# Fitting a minibinder to a SpoIIAA-like protein

How can a small helical protein cover a patch of aromatic and aliphatic side chains while also satisfying the polar backbone of the loop beside it? That is the problem posed by this site on a SpoIIAA-like protein from Oceanibaculum. Every structure and binding effect described here comes from calculation, with no laboratory measurement behind it.

Target sequence: MTGRDDDASDRAQARQANDNRSSEIIVSGSADNRVTLSVTGDLLFITVENEAGLSDVRACLQEALSRGMVRTNMLTLVDATRFHGIVEWEVLYDIVKLAPWGSAPPPESRVAYVARDGFFFQLVKIAASIFPRANHRLFTDRLEALDWLREAQLSA

Starting binder, 64 residues: MDEPFTEEEIKEIFRLMDEEMNSPTMQKVKKEWKKKGIKKASQNQFYIKKFEEIMSKVREKRNQ

Backbone model:
């Protein structure tokens, strides 16, 4: 048994990142209850399906950060139109600490939420209070959400 | 709009929320929800209301 497992892990991580360049999607959860994270055109997309929750969001964000796919204050669309689960409040603090929306200032970060359930109105207000480094807004129309995010890109 | 919460305030909000969610009262509420088949959207609304109440308490402490 050798004590050099760390070196092999480092090479595997580098090889994995190189091999995954054509696969810019991270998934956590089950086939039915899943979170999908992707980056396209400098926008971060997070889709939450069915009963997937913040634990799967946290897992996707941790992996994306480790791969260098995301940075602080990234313009983000959260699609929760198919979400029917429970908000896992105990996990939300861990997401606050991951810092893509919570620690670094530039003034132009935006997080758009696309959802239909009425409780999302208050949830987005809470997000604004605990992730104050970004502007948070709720939409029912995905295209309006994308337009709002693109305004910030053009202003940069 | 209200000033953003500090890191210490956010930590306190989540501590209080954990305390509430683990309380005997909350255990009884969850048991009754399961018995009555309360929809998850309604459960989320209840959690949100509790979180907002806790945020208000922490905000009041900062306001002199």
């Amino acid at each position: 048994m050798t004590g050099r497992d760390d070196d092999a892990s480092d090479r595997a991580q580098a090889r994995q990142a190189n091999d995954n360049r054509s696969s810019e999607i991270i998934v956590s959860g089950s086939a039915d209850n899943r979170v999908t994270l992707s980056v396209t055109g400098d926008l971060l997309f997070i889709t939450v399906e069915n009963e997937a929750g913040l634990s799967d969001v946290r897992a996707c964000l941790q992996e994306a950060l480790s791969r260098g796919m995301v940075r602080t204050n990234m313009l983000t669309l959260v699609d929760a139109t198919r979400f029917h689960g429970i908000v896992e409040w105990e996990v939300l603090y861990d997401i606050v600490k991951l810092a893509p929306w919570g620690s670094a200032p530039p003034p132009e970060s935006r997080v758009a939420y696309v959802a239909r359930d009425g409780f999302f109105f208050q949830l987005v207000k809470i997000a604004a209070s605990i992730f104050p480094r970004a502007n948070h807004r709720l939409f029912t129309d995905r295209l309006e959400a994308l337009d709002w995010l693109r305004e910030a890109q053009l202003s940069a | 709009m209200d000033e953003p919460f500090t890191e210490e305030e956010i930590k306190e909000i989540f501590r209080l929320m954990d305390e509430e969610m683990n309380s005997p009262t909350m255990q009884k509420v969850k048991k009754e929800w399961k018995k009555k088949g309360i929809k998850k959207a309604s459960q989320n609304q209840f959690y949100i209301k509790k979180f907002e109440e806790i945020m208000s308490k922490v905000r009041e402490k900062r306001n002199q």

Each mutant is built from and compared with the baseline, the best design up to that point. Mutations are always in the binder.

## Mutant 1

Q: What does Phe14Asn/Tyr47Phe/Met55Arg do to the starting design?

A: It causes a large predicted loss. Originally, Phe14 in binder helix 1 lies against target Leu92, Tyr93 and Ile130, while Tyr47 and Met55 in binder helix 3 meet target Trp89 and Ile126, respectively. The mutant cannot be placed reliably. Polar groups facing nonpolar surface may be responsible, but no mutation is isolated.

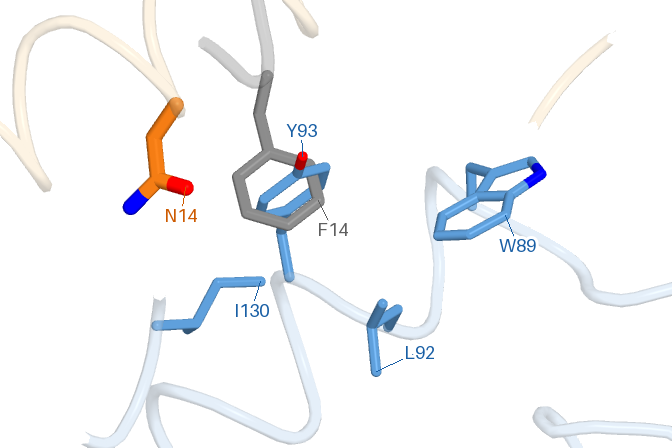
Phe14Asn, with the old side chain gray, the new one orange, and target Trp89, Leu92, Tyr93 and Ile130 blue. These views use one predicted model apiece and draw its polar contacts as dashes; the text counts only contacts that most of the models share.

## Mutant 2

Q: How does Met21Leu/Lys40Tyr/Glu52Phe fare?

A: It outperforms the start in silico and becomes the baseline. Binder Leu21, in helix 1, reaches target Trp89, where methionine had no lasting contact. In helix 3, binder Tyr40 replaces a salt bridge to target Glu51 with packing, keeping Gly85 and Ile86. Binder Phe52 adds target Lys125 to Gln122 and Ile126. Together they probably bury more nonpolar surface.

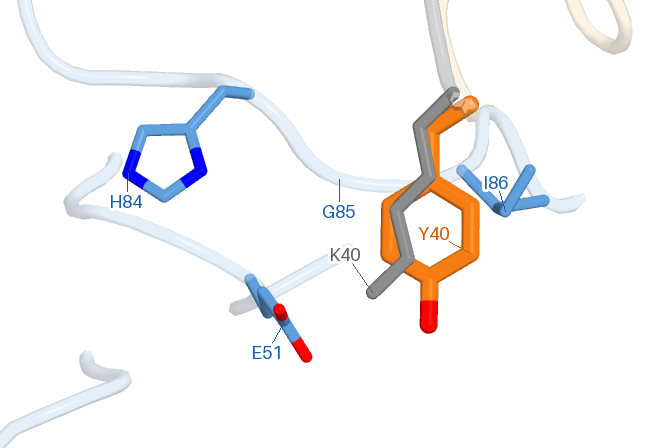
Lys40Tyr beside target Glu51, His84, Gly85 and Ile86.

## Mutant 3

Q: What follows from Pro4Met/Asn44Met/Phe52Tyr?

A: The predicted effect is strongly negative. In the baseline, binder Pro4 touches target Pro132 from a loop, and Asn44 in binder helix 3 hydrogen-bonds to the backbone of target Gly85 and Val87. Methionine cannot reproduce those bonds, which may matter, although the mutant yields no dependable complex to inspect.

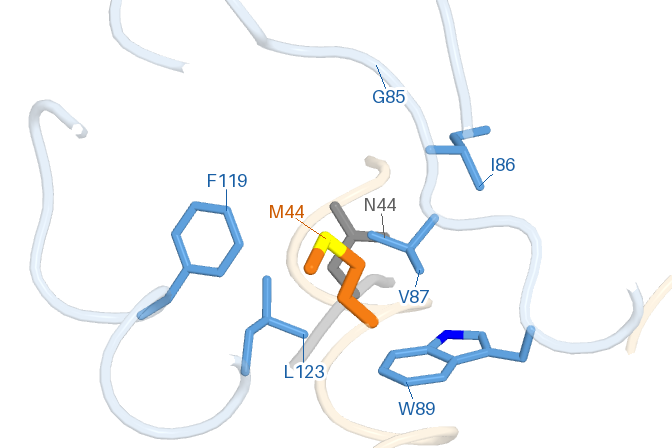
Asn44Met with target Gly85, Ile86, Val87 and Phe119.

## Mutant 4

Q: And Met17Leu/Asn44Pro/Met55Leu?

A: This is predicted to diminish binding greatly, and its position on the target is uncertain. In the baseline, binder Met17 contacts target Trp89, and binder Met55 grazes target Ile126 and Ser129. Proline at 44 removes the hydrogen-bonding amide and could distort helix 3, making it the likeliest cause.

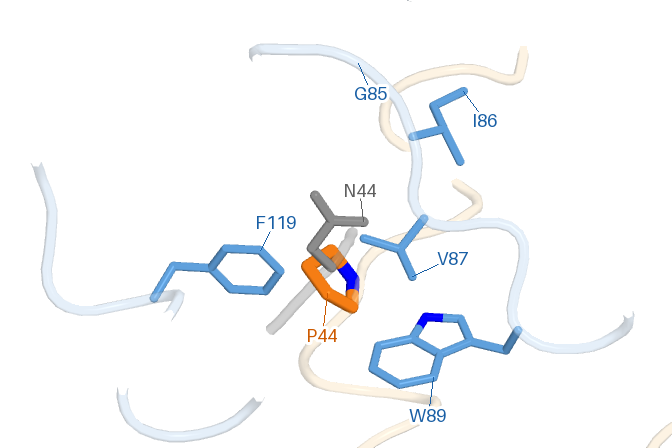
Asn44Pro near target Gly85, Ile86, Val87 and Phe119.

## Mutant 5

Q: How does Pro4Leu/Tyr40Asn compare?

A: It underperforms in silico. Binder Leu4 keeps proline's contact with target Pro132. Binder Asn40 stays against target Gly85 and Ile86 and gains a hydrogen bond to the His84 backbone, but loses Glu51. The new bond may not repay the lost ring surface, or removing proline may loosen the binder's loop.

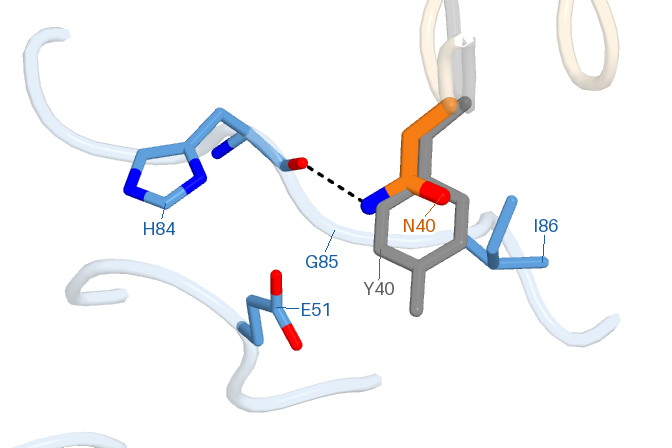
Tyr40Asn alongside target Glu51, His84, Gly85 and Ile86.

## Mutant 6

Q: What is the effect of Phe14Tyr/Leu21Thr/Phe51Trp?

A: A large predicted loss. Binder Tyr14 hydrogen-bonds to the backbone of target Ile130 but leaves Leu92, and binder positions 17 and 21 both lose target Trp89. Binder Trp51, in helix 3, keeps phenylalanine's partners. Poorer coverage of the hydrophobic patch may outweigh the additions, which include a salt bridge from binder Glu7 to target Arg133.

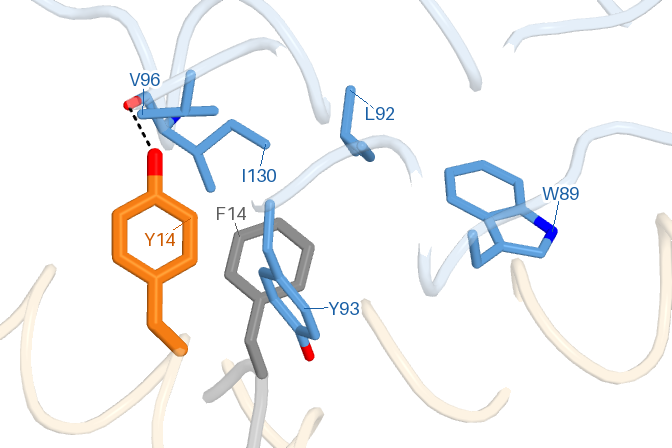
Phe14Tyr among target Leu92, Tyr93, Val96 and Ile130.

## Mutant 7

Q: What happens with Gln45Leu/Phe51Lys/Phe52Tyr?

A: The predicted effect is sharply negative, and no trustworthy arrangement emerges. In the baseline, binder Gln45 only brushes target Phe119, whereas binder Phe51 nestles among target Trp89, Ile126 and Ile130. Burying a charged lysine there is probably costly, though the other mutations may contribute.

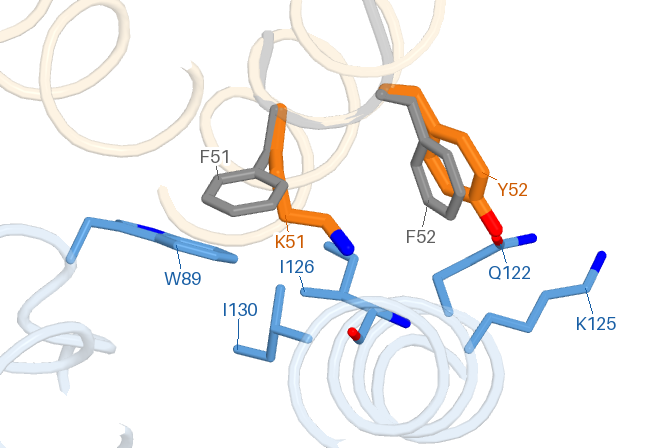
Phe51Lys/Phe52Tyr laid onto the earlier design's pose, with target Trp89, Gln122, Lys125, Ile126 and Ile130.

## Mutant 8

Q: Where does Pro4Gly/Gln43His/Tyr47Val stand?

A: It underperforms the baseline in silico. Binder His43 and Val47 retain target Ile86 and Trp89, respectively, but binder Gly4 only skims target Pro132. Binder Ile48 loses target Trp89, and binder Phe51 loses target Ile130. This suggests looser packing, despite a new backbone hydrogen bond between binder Phe5 and target Ser129.

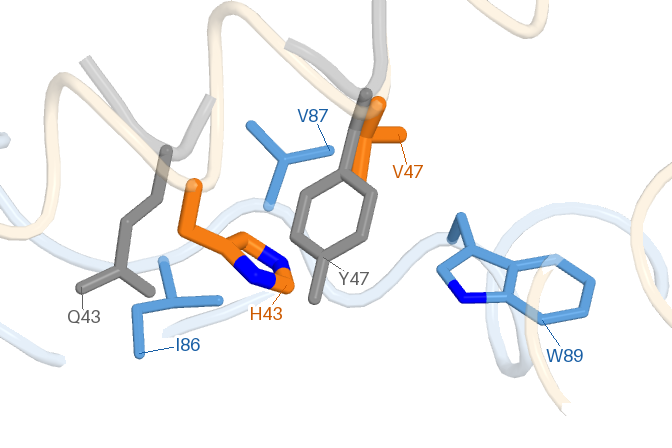
Gln43His/Tyr47Val with target Ile86, Val87 and Trp89.

## Mutant 9

Q: What does Lys11Val/Met55Thr change?

A: It is predicted to diminish binding. Lys11 in binder helix 1 rests against target Tyr93, which valine scarcely reaches, and binder Thr55 loses methionine's faint contacts. The binder's rings at 51 and 52 also lose target Ile130 and Lys125, respectively. Reach may matter here, since lysine's long carbon chain can pack despite its charged tip.

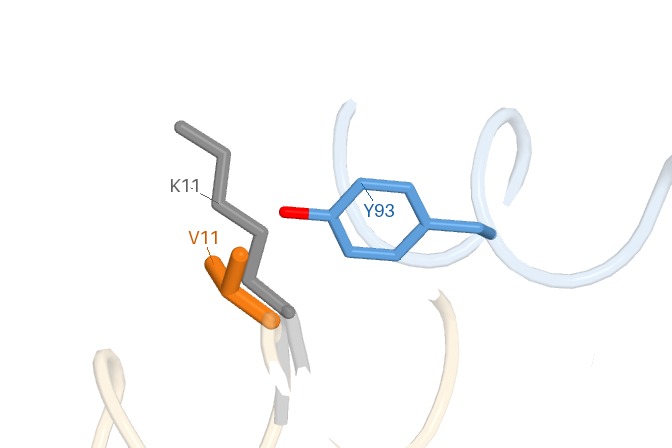
Lys11Val next to target Tyr93.

## Mutant 10

Q: What comes of Glu7Asp/Asp18Asn/Asn22Lys?

A: A predicted gain, and all three helix 1 mutations join the baseline. None of these positions held a steady contact before, and afterward only binder Asn18 grazes target Glu90, so contacts do not explain the result. Less negative charge near that glutamate is one possibility.

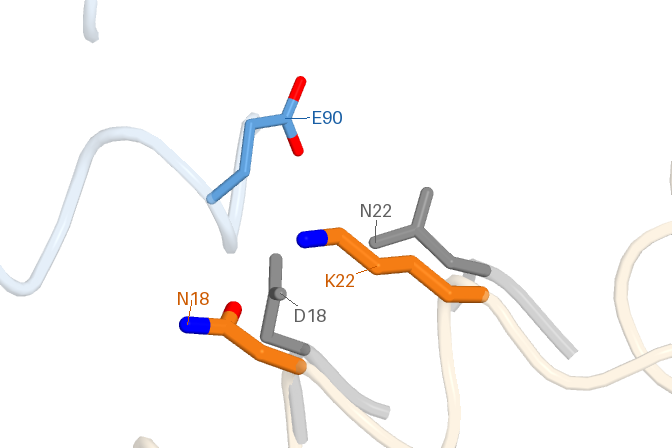
Asp18Asn/Asn22Lys shown with target Glu90.

## Mutant 11

Q: How does Phe5Tyr/Ile10Phe/Phe51Leu perform?

A: It underperforms by a wide margin in silico. Binder Tyr5 leaves target Ser129, and binder Phe10 takes up that residue in place of target Tyr93. Binder Leu51 keeps target Trp89 and Ile126 but misses Ile130. Binder Ile48 and Phe52 also shed contacts, suggesting that redistributing bulk disturbs the wider fit.

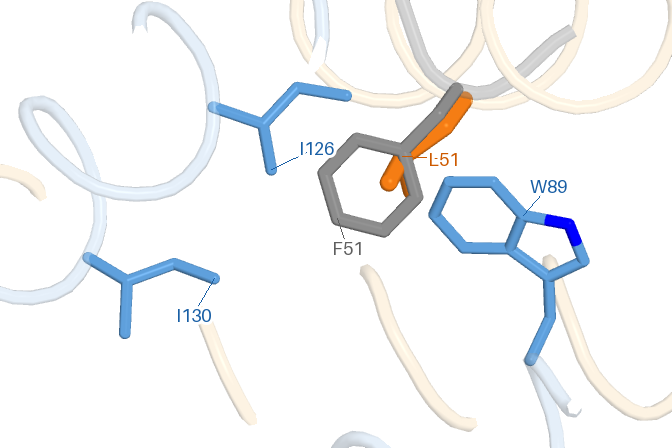
Phe51Leu amid target Trp89, Ile126 and Ile130.

## Mutant 12

Q: What about Phe14Tyr/Tyr47Met?

A: The predicted loss is large. Both positions keep their target partners, so the contacts offer no explanation. Tyrosine's hydroxyl may be awkward to bury at binder position 14, consistent with mutant 6, but neither mutant tests it alone.

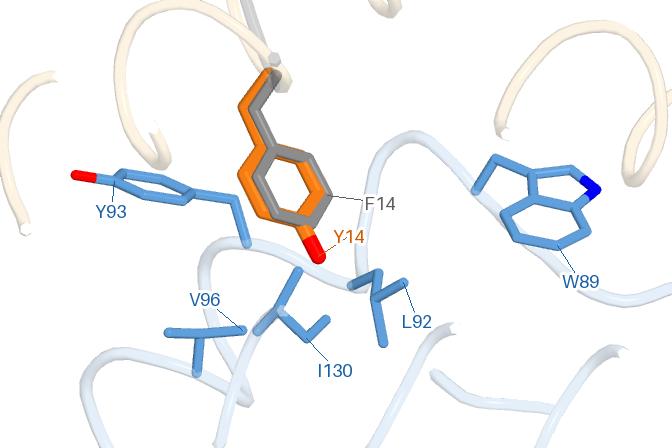
Phe14Tyr facing target Leu92, Tyr93, Val96 and Ile130.

## Mutant 13

Q: What results from Phe5Leu/Phe14Ile/Tyr47Ile?

A: The combination is predicted to diminish binding steeply. Binder Leu5 and Ile47 preserve their contacts, but binder Ile14 holds only target Leu92 and Tyr93, losing Val96 and Ile130. Binder Phe51 also loses target Ile130, and binder Phe52 loses target Lys125. A short, branched side chain seems unable to span the surface that the ring at 14 covers.

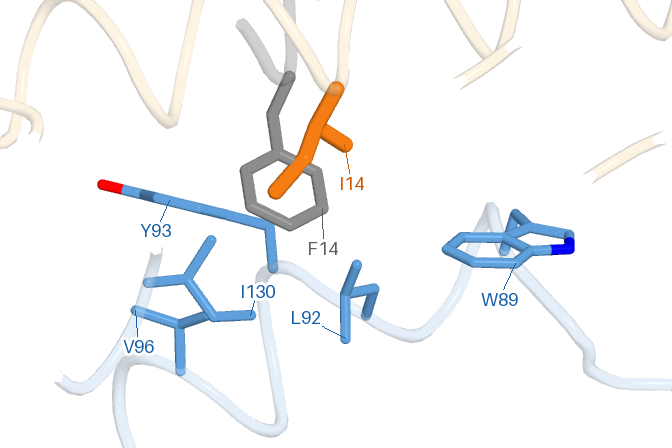
Phe14Ile with target Leu92, Tyr93, Val96 and Ile130.

## Mutant 14

Q: How does the design respond to Leu21Val/Ile48Val?

A: The predicted effect is negative. Binder Leu21, by now only lightly touching target Trp89 and Glu90, loses even that as valine. Binder Val48 retains target Trp89, Gln122 and Ile126 but no longer reaches Phe119 or Leu123. Each mutation removes just one carbon, which may be enough to leave gaps.

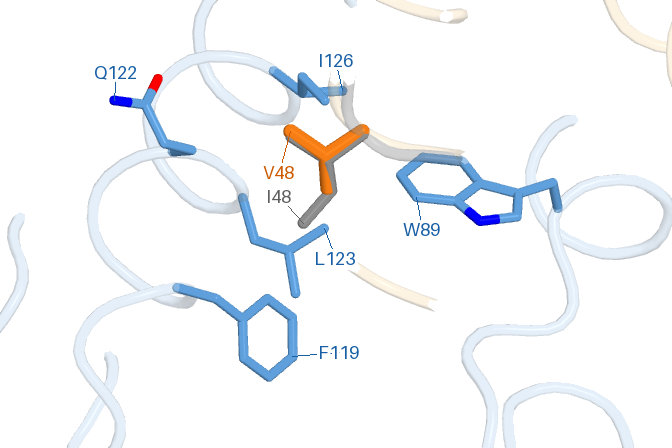
Ile48Val among target Trp89, Phe119, Gln122, Leu123 and Ile126.

## Mutant 15

Q: What does Phe14Met/Ile48Met bring?

A: A predicted loss. Binder Met48 keeps all of isoleucine's partners, while binder Met14 gives up target Val96 and Ile130. Binder Lys11, Met17 and Asn44 lose packing too, although binder Asp7 gains a salt bridge to target Arg133. Flexible chains may fill this surface less well than the stiffer originals.

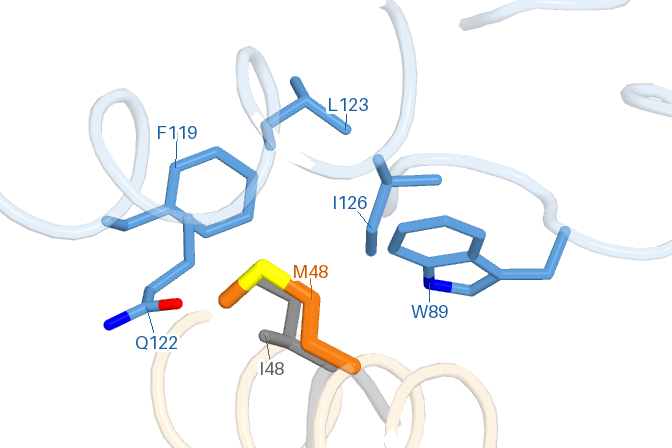
Ile48Met beside target Trp89, Phe119, Gln122, Leu123 and Ile126.

## Mutant 16

Q: How does Gln43Tyr/Gln45Met turn out?

A: The predicted effect is roughly neutral, so the baseline stays. Binder Tyr43 still meets target Ile86, and binder Met45 adds target Gln122 to Phe119. Meanwhile, binder Tyr40 exchanges its packing on target Glu51, Gly85 and Ile86 for a hydrogen bond to Asp117. The gains and losses may simply cancel.

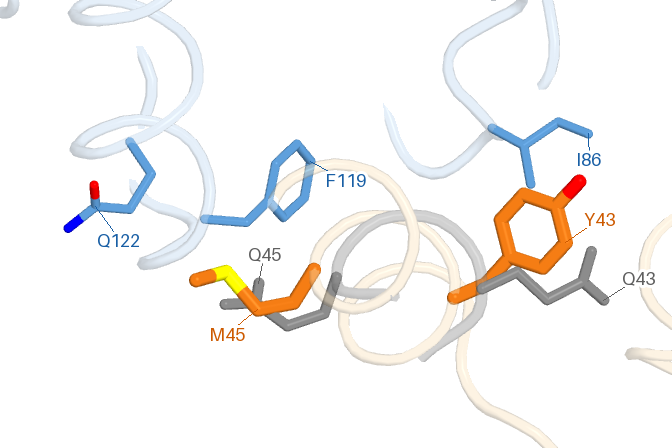
Gln43Tyr/Gln45Met near target Ile86, Phe119 and Gln122.

## Mutant 17

Q: What is the outcome of Met1Ser/Tyr47Leu?

A: It is predicted to boost binding, and both mutations enter the baseline. Binder position 1 has no stable contact before or after, and binder Leu47 lies against target Trp89 as tyrosine did, so the contacts leave the cause open. Leucine's shape may suit the indole ring. Valine, methionine and isoleucine reached it too, but came with other interface mutations that cloud the comparison.

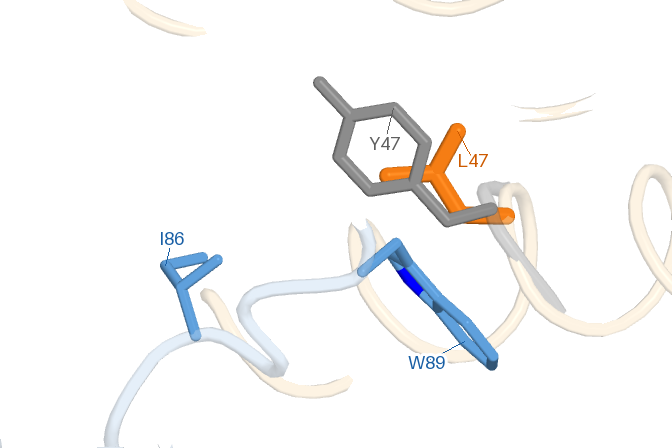
Tyr47Leu alongside target Ile86 and Trp89.

## Mutant 18

Q: How does Leu21Asn/Phe52Ser fare?

A: It underperforms heavily in silico. Binder Asn21 remains at the fringe of target Trp89. Binder Ser52 hardly reaches target Ile126 and loses Gln122 and Lys125. Binder Met55 settles against target Ile126, but probably cannot replace the surface that the ring covered.

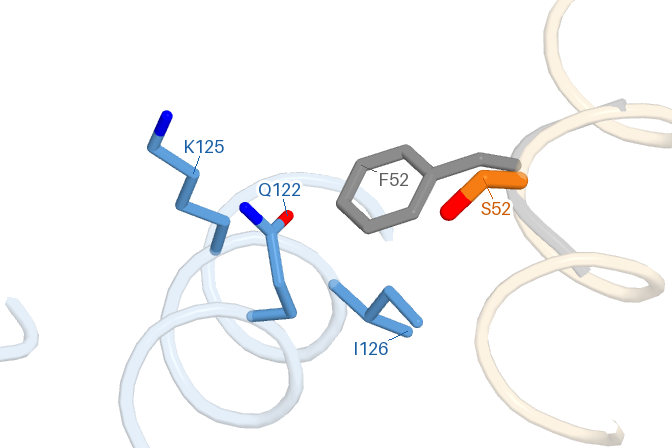
Phe52Ser with target Gln122, Lys125 and Ile126.

## What the target wants

The best design is mutant 17, a large predicted gain over the start, with a confidently modelled interface. It carries Met1Ser/Glu7Asp/Asp18Asn/Met21Leu/Asn22Lys/Lys40Tyr/Tyr47Leu/Glu52Phe.

Final sequence: SDEPFTDEEIKEIFRLMNEELKSPTMQKVKKEWKKKGIKYASQNQFLIKKFFEIMSKVREKRNQ

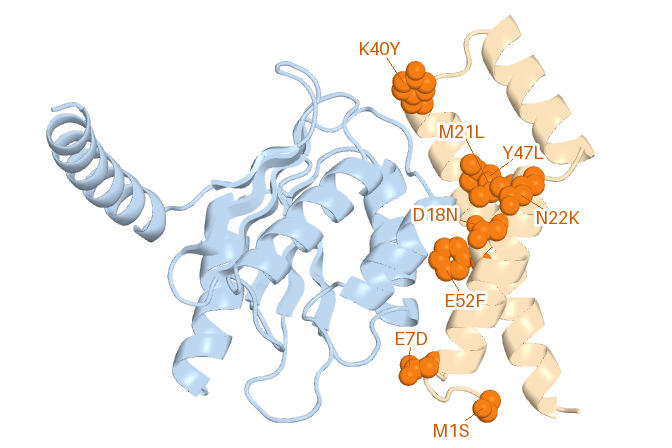
The whole final complex, with the target pale blue, the binder pale orange, and side chains that differ from the start as orange spheres.

The predictions favor a closely fitted hydrophobic face over target Trp89, Tyr93, Ile126 and Ile130. Because every mutant combines mutations, preferences at single positions remain inferences. On the binder, they point to phenylalanine at 14 and 51, isoleucine at 48 and leucine at 47, supported by Phe5, Ile10, Lys11 and Met17. At the edges, they favor aromatic rings at binder positions 40 and 52, and possibly less negative charge near target Glu90. The polar anchor is binder Asn44, whose amide bonds to the backbone of target Gly85 and Val87.

The predictions argue against removing that amide, putting polar or charged groups at binder positions 14 or 51, and shortening the side chains at 11, 14, 48, 51 or 52. They favor keeping the central packing intact over trading it for an extra hydrogen bond or salt bridge.